Side-chain edits in an antibody Fv modelled against YukD

The target was the WXG100 secretion system protein YukD from an unclassified Sarcina, possibly a single domain of it: MILIEVHVPVVQEKFEFKADENRLVYDIVNEMRQVISKKLREEDPPVAFELHSREQRRRLPPDNTLSGCGIGDGARLILV

The starting antibody Fv was: VH: EVKLEESGGGLVQPGGSMKLSCVASGFTLKSPWINWVRQSPEKGLEWVAEILIHGDTGVTYYAESVKGRFTISSDKSKRSVYLQMNNLRAEDTGIYFCSLNENLLMYWGQGTLVTVSS VL: QAVVTQESALTTSPGETVTLTCRSSTGLKLSDYVINWVQEKPDHLFTGLIGGNNIRAPGVPARFSGSLIGDKAALTITGAQTDDEAIYFCALNLPDYIVFGGGTKLTVL

This is the structural model for those sequences.
């Protein structure tokens, strides 16, 4: 389990949570999509989100795990 | 293939302002990372500012040496990134490059010269 | 502020293997970070060569390879060619900024 921060500019919020580093990026994005839908009170939020690493300055491949992308404890991510 | 083209450099007096432009194409990401990096004889390569493009506003970050004086922005419809430079100083003289990060790789433009001199 | 250091100059010969290094002067473990290697040719023509552990950019020859061990990043040219004569920079990607090394001038004689 690792502690991560996800900045979501569309709702102007930062979310902190513990994640299993063996989870796929795809699954993290889908979980965040549901959180954003609830926050915006929309059934169908913006179409495709990408998860980015601030430290790595890149989009994290959705078919890889957090650990496979080199994402560790204290990571700062951006969902756009 | 990723292509970057800078423009807008020139001669400016200390305290003056200048706006640089970067046109970027050939990247596959919805939201690319674009940086401004400058080169000078005194400091070599120096990271200046970056934007993760998100609509027209983006998520922006700045080097301490330029914070409050420089503003990075984007216009997605023009595939362009800008660097507004205000209150310019002699130490801001250099060749300014835009660069794009995609999949852990850096792509570079040709650079545009900024000379801050009386 | 973090500082990274590189050899100021190296000389090699065609066909030789040469290794350029990039080190943290503040003791950062560079294997924990994303490193980019960038080539500069005249006049100020910059090309990204390698990113991450050892990801080569499209069109970069296989003789270029990267490695990350402890506090050192290395760019190895296996079988140097005369057109590899250039200045090589490492870039360290940090949470709040990017730090560039001073560059290594590689001469191929």
């Amino acid at each position: 389990m690792i502690l991560i921060e996800v900045h979501v500019p569309v709702v102007q919020e930062k979310f902190e949570f513990k994640a299993d580093e063996n989870r796929l990026v795809y699954d993290i994005v889908n979980e965040m999509r549901q959180v954003i839908s609830k926050k915006l009170r929309e059934e169908d939020p913006p179409v495709a989100f990408e998860l980015h690493s601030r430290e790595q300055r890149r989009r994290l491949p959705p078919d890889n795990t957090l650990s496979g992308c080199g994402i560790g404890d204290g990571a700062r991510l951006i969902l756009v | 293939e990723v292509k970057l083209e800078e423009s807008g450099g020139g001669l400016v007096q200390p305290g003056g302002s200048m706006k640089l432009s970067c046109v970027a194409s050939g990247f596959t990401l919805k939201s690319p990372w674009i940086n401004w990096v400058r080169q000078s004889p005194e400091k070599g390569l120096e990271w200046v500012a970056e934007i993760l493009i998100h609509g027209d506003t983006g998520v922006t970050y700045y080097a301490e040496s330029v914070k409050g004086r420089f503003t990075i922005s984007s216009d997605k419809s023009k595939r362009s990134v800008y660097l507004q430079m205000n209150n310019l100083r002699a130490e801001d003289t250099g060749i300014y490059f835009c660069s794009l990060n995609e999949n852990l790789l850096m792509y570079w433009g040709q650079g545009t010269l900024v000379t801050v001199s009386s | 502020q973090a500082v990274v250091t590189q050899e100021s100059a190296l000389t090699t010969s065609p066909g030789e293997t040469v290794t350029l290094t990039c080190r943290s002067s503040t003791g950062l473990k560079l294997s924990d970070y994303v490193i980019n290697w960038v080539q500069e040719k005249p006049d100020h023509l910059f090309t990204g060569l390698i990113g991450g552990n050892n990801i080569r950019a499209p069109g970069v020859p296989a003789r270029f390879s990267g490695s990350l061990i402890g506090d050192k990043a290395a760019l190895t040219i296996t079988g140097a060619q005369t057109d590899d004569e250039a200045i090589y920079f490492c870039a360290l990607n940090l949470p709040d900024y990017i730090v560039f090394g001073g560059g290594t001038k590689l001469t191929v004689l």

The site lay mainly on strands and loops of the target, spanning Ala48 to Arg58 and taking in Arg76, Ile78 and Val80, with His7 and Pro9 nearby. Numbering is sequential along each chain and follows no antibody scheme. All structures and binding effects described here were computed, and none was measured at the bench. Each step was compared with the template, meaning the best design up to that point.

Step 1 introduced light-chain p.Tyr97Thr in CDR-L3, where the tyrosine only grazed target Arg57. Predicted binding was unchanged, and the template was kept. The threonine backbone hydrogen-bonded to Arg57, and heavy-chain Tyr61 gained contact with target Ile78. The ring had probably contributed little.

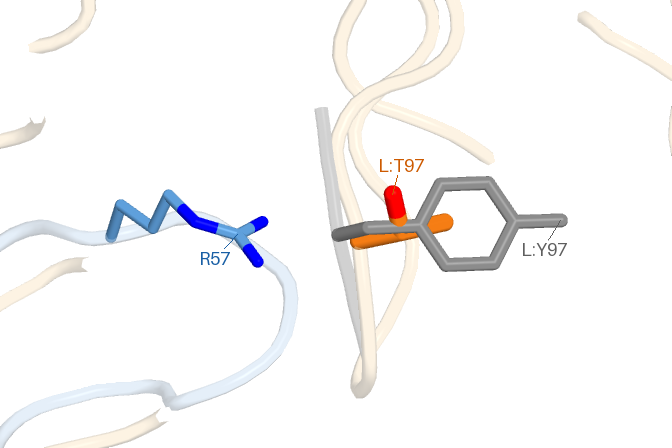
Light-chain p.Tyr97Thr beside target Arg57, with the old side chain gray, the new one orange and target residues blue. In every panel, a dashed line is a polar contact in that particular model; some don't hold up in repeat predictions, and the text doesn't count them.

Step 2, light-chain p.Asp96Glu, lengthened a CDR-L3 side chain that formed a salt bridge with target Arg76. The variant was expected to bind about as well as the template and was set aside. Glutamate kept the bridge, suggesting that either acid could reach the flexible arginine.

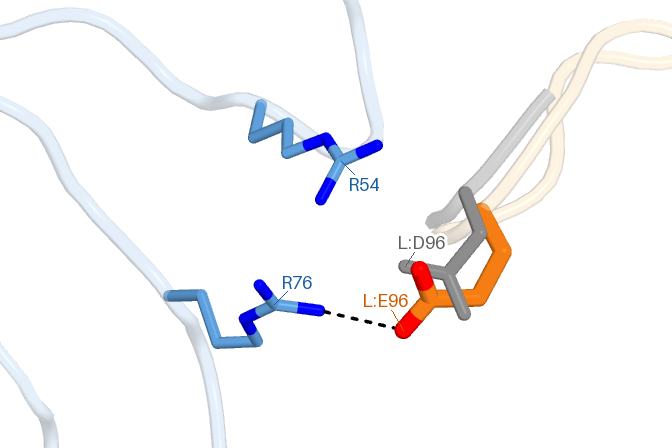
Light-chain p.Asp96Glu with target Arg54 and Arg76.

Step 3 combined light-chain p.Leu94Ala and p.Tyr97Phe. Leu94 hydrogen-bonded to target Arg57 through its backbone, while Tyr97 brushed the same arginine. The pair left predicted binding unchanged and was not retained. Both contacts persisted, as might be expected when neither needed the atoms removed. In the heavy chain, Leu104 gained contact with target Gln56 and Leu29 lost target Arg59.

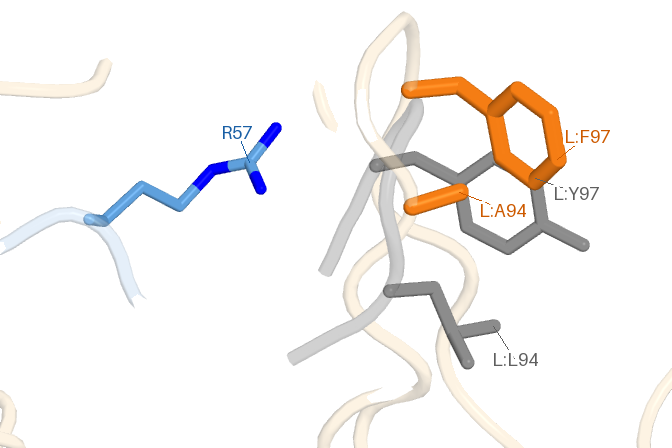
Light-chain p.Leu94Ala and p.Tyr97Phe near target Arg57.

In step 4, light-chain p.Val34Tyr replaced a CDR-L1 valine resting against target Gln56. By the model, the variant was about as likely to bind, so valine stayed. Tyrosine kept the packing and added a hydrogen bond to Gln56, which may have done little more than replace bonds to water.

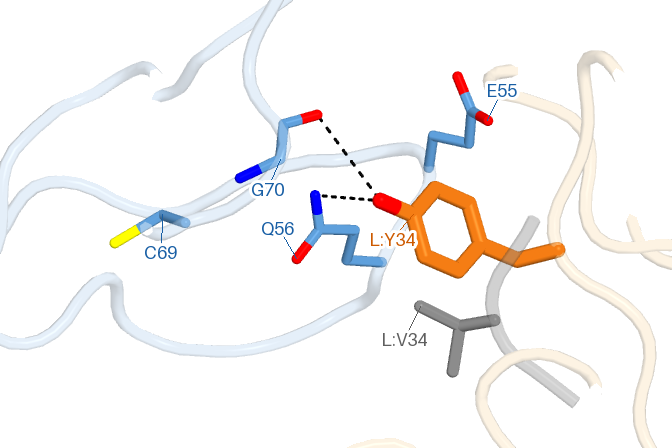
Light-chain p.Val34Tyr with target Glu55, Gln56, Cys69 and Gly70.

Step 5 tested light-chain p.Tyr97Leu, again at the tyrosine that skimmed target Arg57. No appreciable change in binding was predicted, and the edit was dropped. Leucine made the same marginal contact, so aromatic character seemed unnecessary.

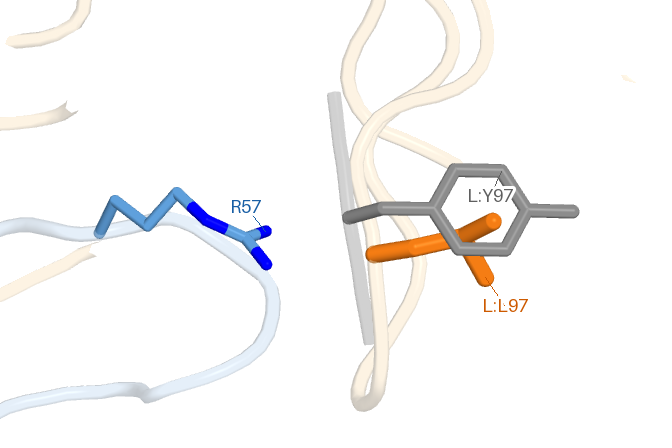
Light-chain p.Tyr97Leu beside target Arg57.

Step 6 paired heavy-chain p.Glu50Pro, in CDR-H2, with light-chain p.Ile98Leu, in CDR-L3. Both original residues packed against target Arg57, and the glutamate also formed a salt bridge with it. The variant was predicted to bind more weakly and was discarded. Proline still touched Arg57 but could not pair with its charge, and leucine made only faint contact. Heavy-chain Val59 lost target Pro9, and light-chain Pro95 lost its backbone hydrogen bond to target Arg54. New hydrogen bonds from heavy-chain Ser31 and Tyr61 evidently did not compensate. The missing salt bridge was a plausible cause, although the two edits were not separated.

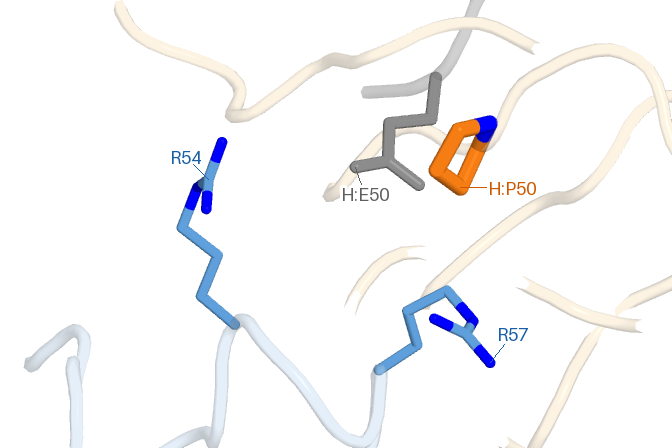
Heavy-chain p.Glu50Pro with target Arg54 and Arg57.

Step 7, light-chain p.Tyr97Trp, enlarged the ring lying at the fringe of target Arg57. Predicted binding was essentially the same, and the template stood. Tryptophan only glanced off target Arg54 and Arg57. With small, aliphatic and aromatic replacements all neutral, this side chain appeared peripheral.

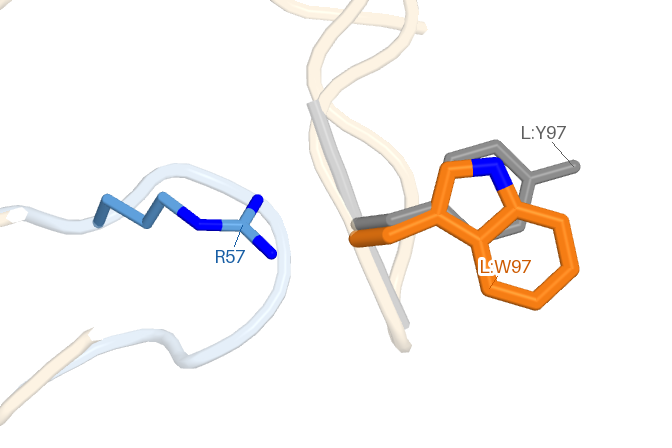
Light-chain p.Tyr97Trp beside target Arg57.

Step 8 made heavy-chain p.Trp33Tyr in CDR-H1. The tryptophan hydrogen-bonded to target His52 and packed against His52, Arg54, Arg57 and Ile78. This variant was predicted to bind more tightly and became the template. Tyrosine kept the hydrogen bond and the packing on His52 and Arg57, gave up Arg54 and Ile78, and reached Arg58. Elsewhere in the heavy chain, Ser31 gained a hydrogen bond to target Glu50 and Leu104 met target Gln56. Heavy-chain Leu29, Lys30 and Leu52 lost their contacts with target Arg59, Ala48 and His52, respectively. The smaller ring may have fitted better among the histidine and arginines, whose flat groups suit aromatic partners.

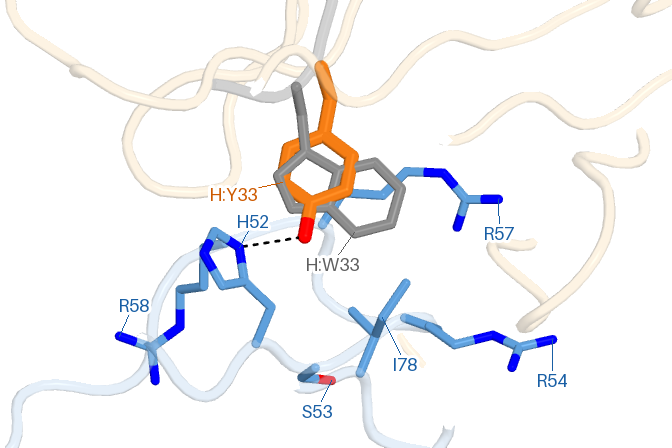
Heavy-chain p.Trp33Tyr with target His52, Ser53, Arg54, Arg57, Arg58 and Ile78.

Step 9 brought together heavy-chain p.His54Arg, in CDR-H2, and light-chain p.Val34Pro. The histidine had packed on target Val80 and the valine on target Gln56. Predicted binding was improved, and both edits passed into the template. The arginine retained Val80, packed and formed a salt bridge with target Glu50, and hydrogen-bonded to the backbone of target Ala48 and Val80. The proline lay against target Glu55 and Gln56, and neighbouring light-chain Tyr33 also reached Glu55. A long, positive side chain plausibly suited the acid and backbone oxygens, while proline may have steadied CDR-L1. Neither edit was tested alone, so the gain belonged to the pair.

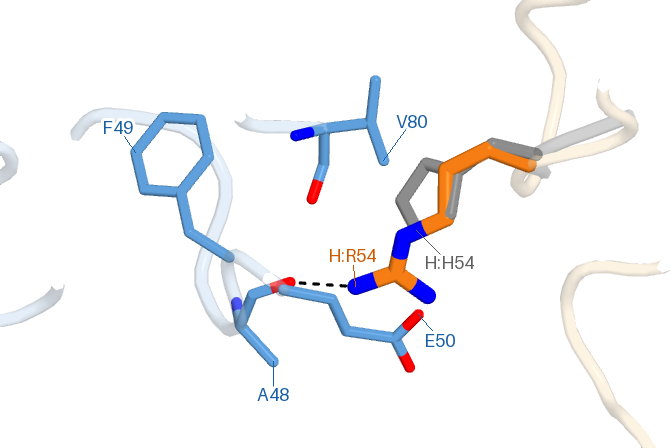
Heavy-chain p.His54Arg with target Ala48, Phe49, Glu50 and Val80.

In step 10, heavy-chain p.Glu50His replaced the glutamate that packed on target Arg57 and by now formed salt bridges with both target Arg54 and Arg57. The variant was expected to be a much weaker binder and was rejected. Its placement on the target was too uncertain to assign contacts. Like proline earlier, histidine lacked a negative charge, which suggested that these arginines needed an acidic partner.

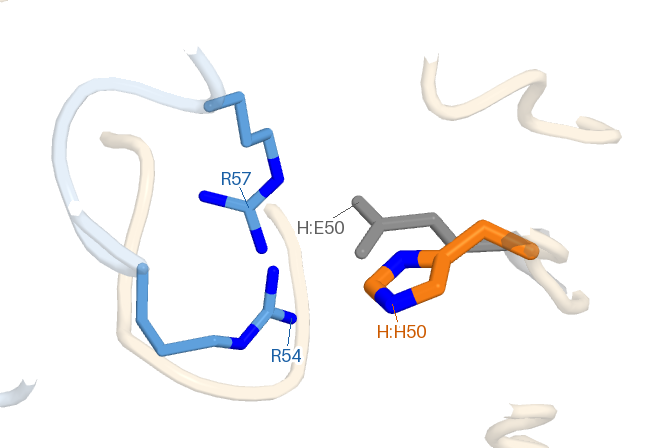
Heavy-chain p.Glu50His, overlaid on the template's pose, with target Arg54 and Arg57.

Step 11, heavy-chain p.Thr28Lys, altered a CDR-H1 residue with no consistent target contact. Predicted binding was unchanged, and threonine remained. Lysine found no lasting partner either, presumably lying too far from the interface.

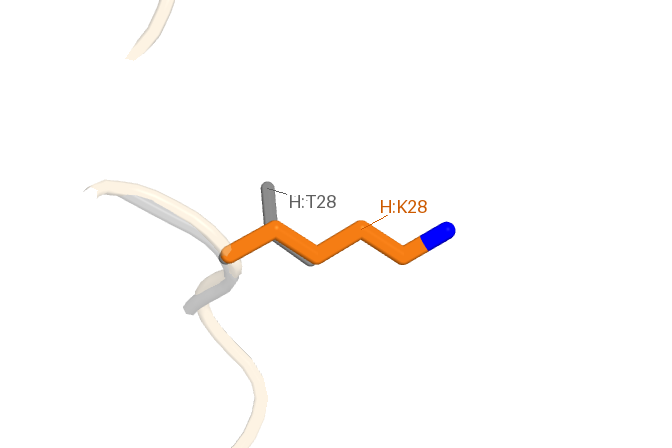
Heavy-chain p.Thr28Lys, with no target residue near enough to show.

Step 12 placed heavy-chain p.Asn101Phe in CDR-H3, where asparagine lay against target Arg57. The model rated binding about equally likely, and the edit was not adopted. Phenylalanine packed on the same arginine, apparently gaining nothing from its larger surface.

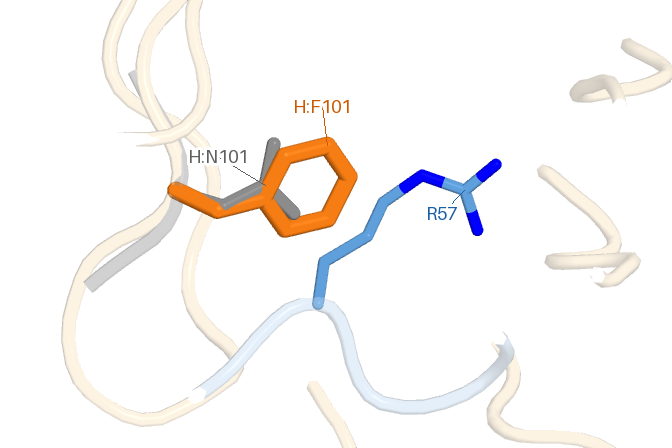
Heavy-chain p.Asn101Phe beside target Arg57.

Step 13, heavy-chain p.Ser31Ala, removed a CDR-H1 hydroxyl that hydrogen-bonded to target Glu50. The variant was predicted to bind about as tightly, and serine was kept. Alanine lost the bond and only brushed target His52. The bond seemed dispensable, perhaps because heavy-chain Arg54 already engaged that glutamate.

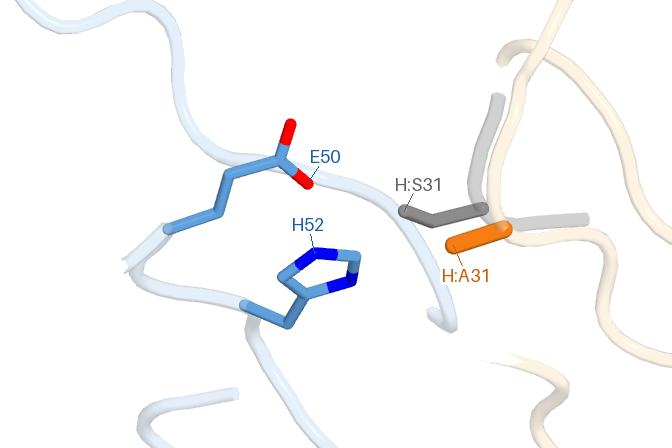
Heavy-chain p.Ser31Ala with target Glu50 and His52.

Step 14 introduced heavy-chain p.Leu52Ser at a CDR-H2 leucine packed against target Val80. Predicted binding was sharply reduced, and the template was retained. No reliable bound arrangement emerged. A short, polar serine probably could not cover the hydrophobic surface that leucine had buried.

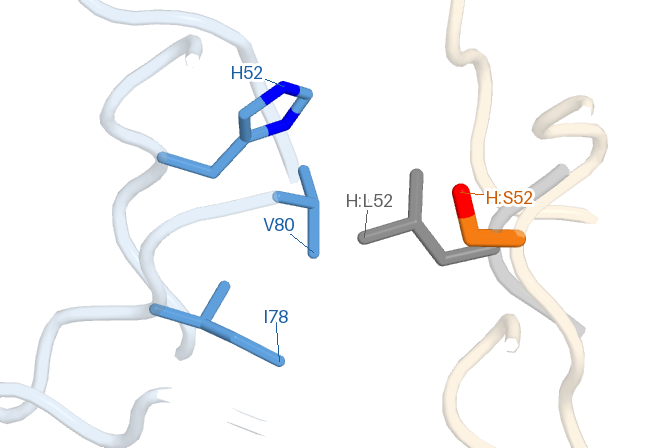
Heavy-chain p.Leu52Ser, overlaid on the template's pose, with target His52, Ile78 and Val80.

Step 15 joined heavy-chain p.Tyr33Ser with light-chain p.Ile98Tyr. Tyr33 hydrogen-bonded to target His52 and packed on His52, Arg57 and Arg58, while Ile98 packed on Arg57. By the model, this variant was far less likely to bind, and it was abandoned. The complex could not be placed with confidence. Loss of the heavy-chain ring, crowding of Arg57 by the new light-chain tyrosine, or both might have been responsible.

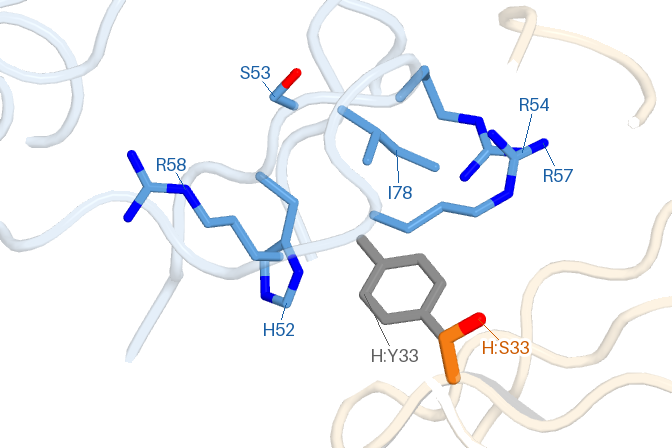
Heavy-chain p.Tyr33Ser, overlaid on the template's pose, with target His52, Ser53, Arg54, Arg57, Arg58 and Ile78.

The best design was the template from step 9, carrying heavy-chain p.Trp33Tyr and p.His54Arg and light-chain p.Val34Pro. Its interface was modelled with confidence, and it was expected to be a stronger binder than the starting Fv: VH: EVKLEESGGGLVQPGGSMKLSCVASGFTLKSPYINWVRQSPEKGLEWVAEILIRGDTGVTYYAESVKGRFTISSDKSKRSVYLQMNNLRAEDTGIYFCSLNENLLMYWGQGTLVTVSS VL: QAVVTQESALTTSPGETVTLTCRSSTGLKLSDYPINWVQEKPDHLFTGLIGGNNIRAPGVPARFSGSLIGDKAALTITGAQTDDEAIYFCALNLPDYIVFGGGTKLTVL

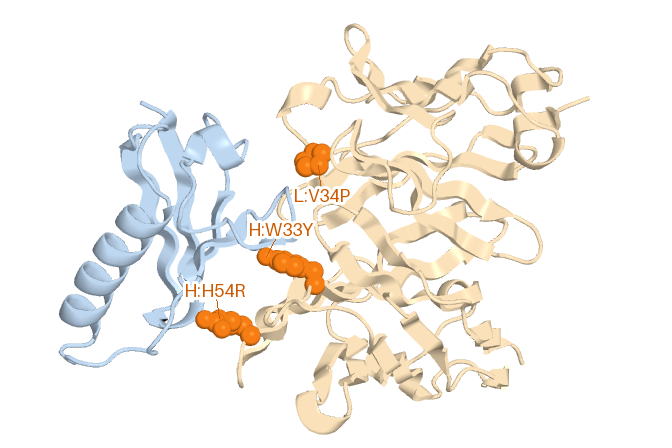
The final complex, with the target pale blue, the Fv pale orange and the side chains that differ from the start as orange spheres.

Overall, the predictions favored a binder that surrounded target Arg57 and covered target Val80. In the heavy chain, they favored an acid at position 50 facing target Arg54 and Arg57, a hydrophobic leucine at 52 against Val80, and tyrosine over tryptophan at 33 beside target His52. Heavy-chain Arg54, reaching target Glu50, and light-chain Pro34, against target Glu55 and Gln56, were favored as a pair. Either acid served at light-chain 96 opposite target Arg76, while light-chain 94 and 97 and heavy-chain 28, 31 and 101 tolerated the replacements tried without benefit. The predictions argued against removing the charge at heavy-chain 50 or putting a small polar residue at heavy-chain 52. They also advised caution over shrinking heavy-chain Tyr33 or replacing light-chain Ile98, although those edits were tried only in combinations.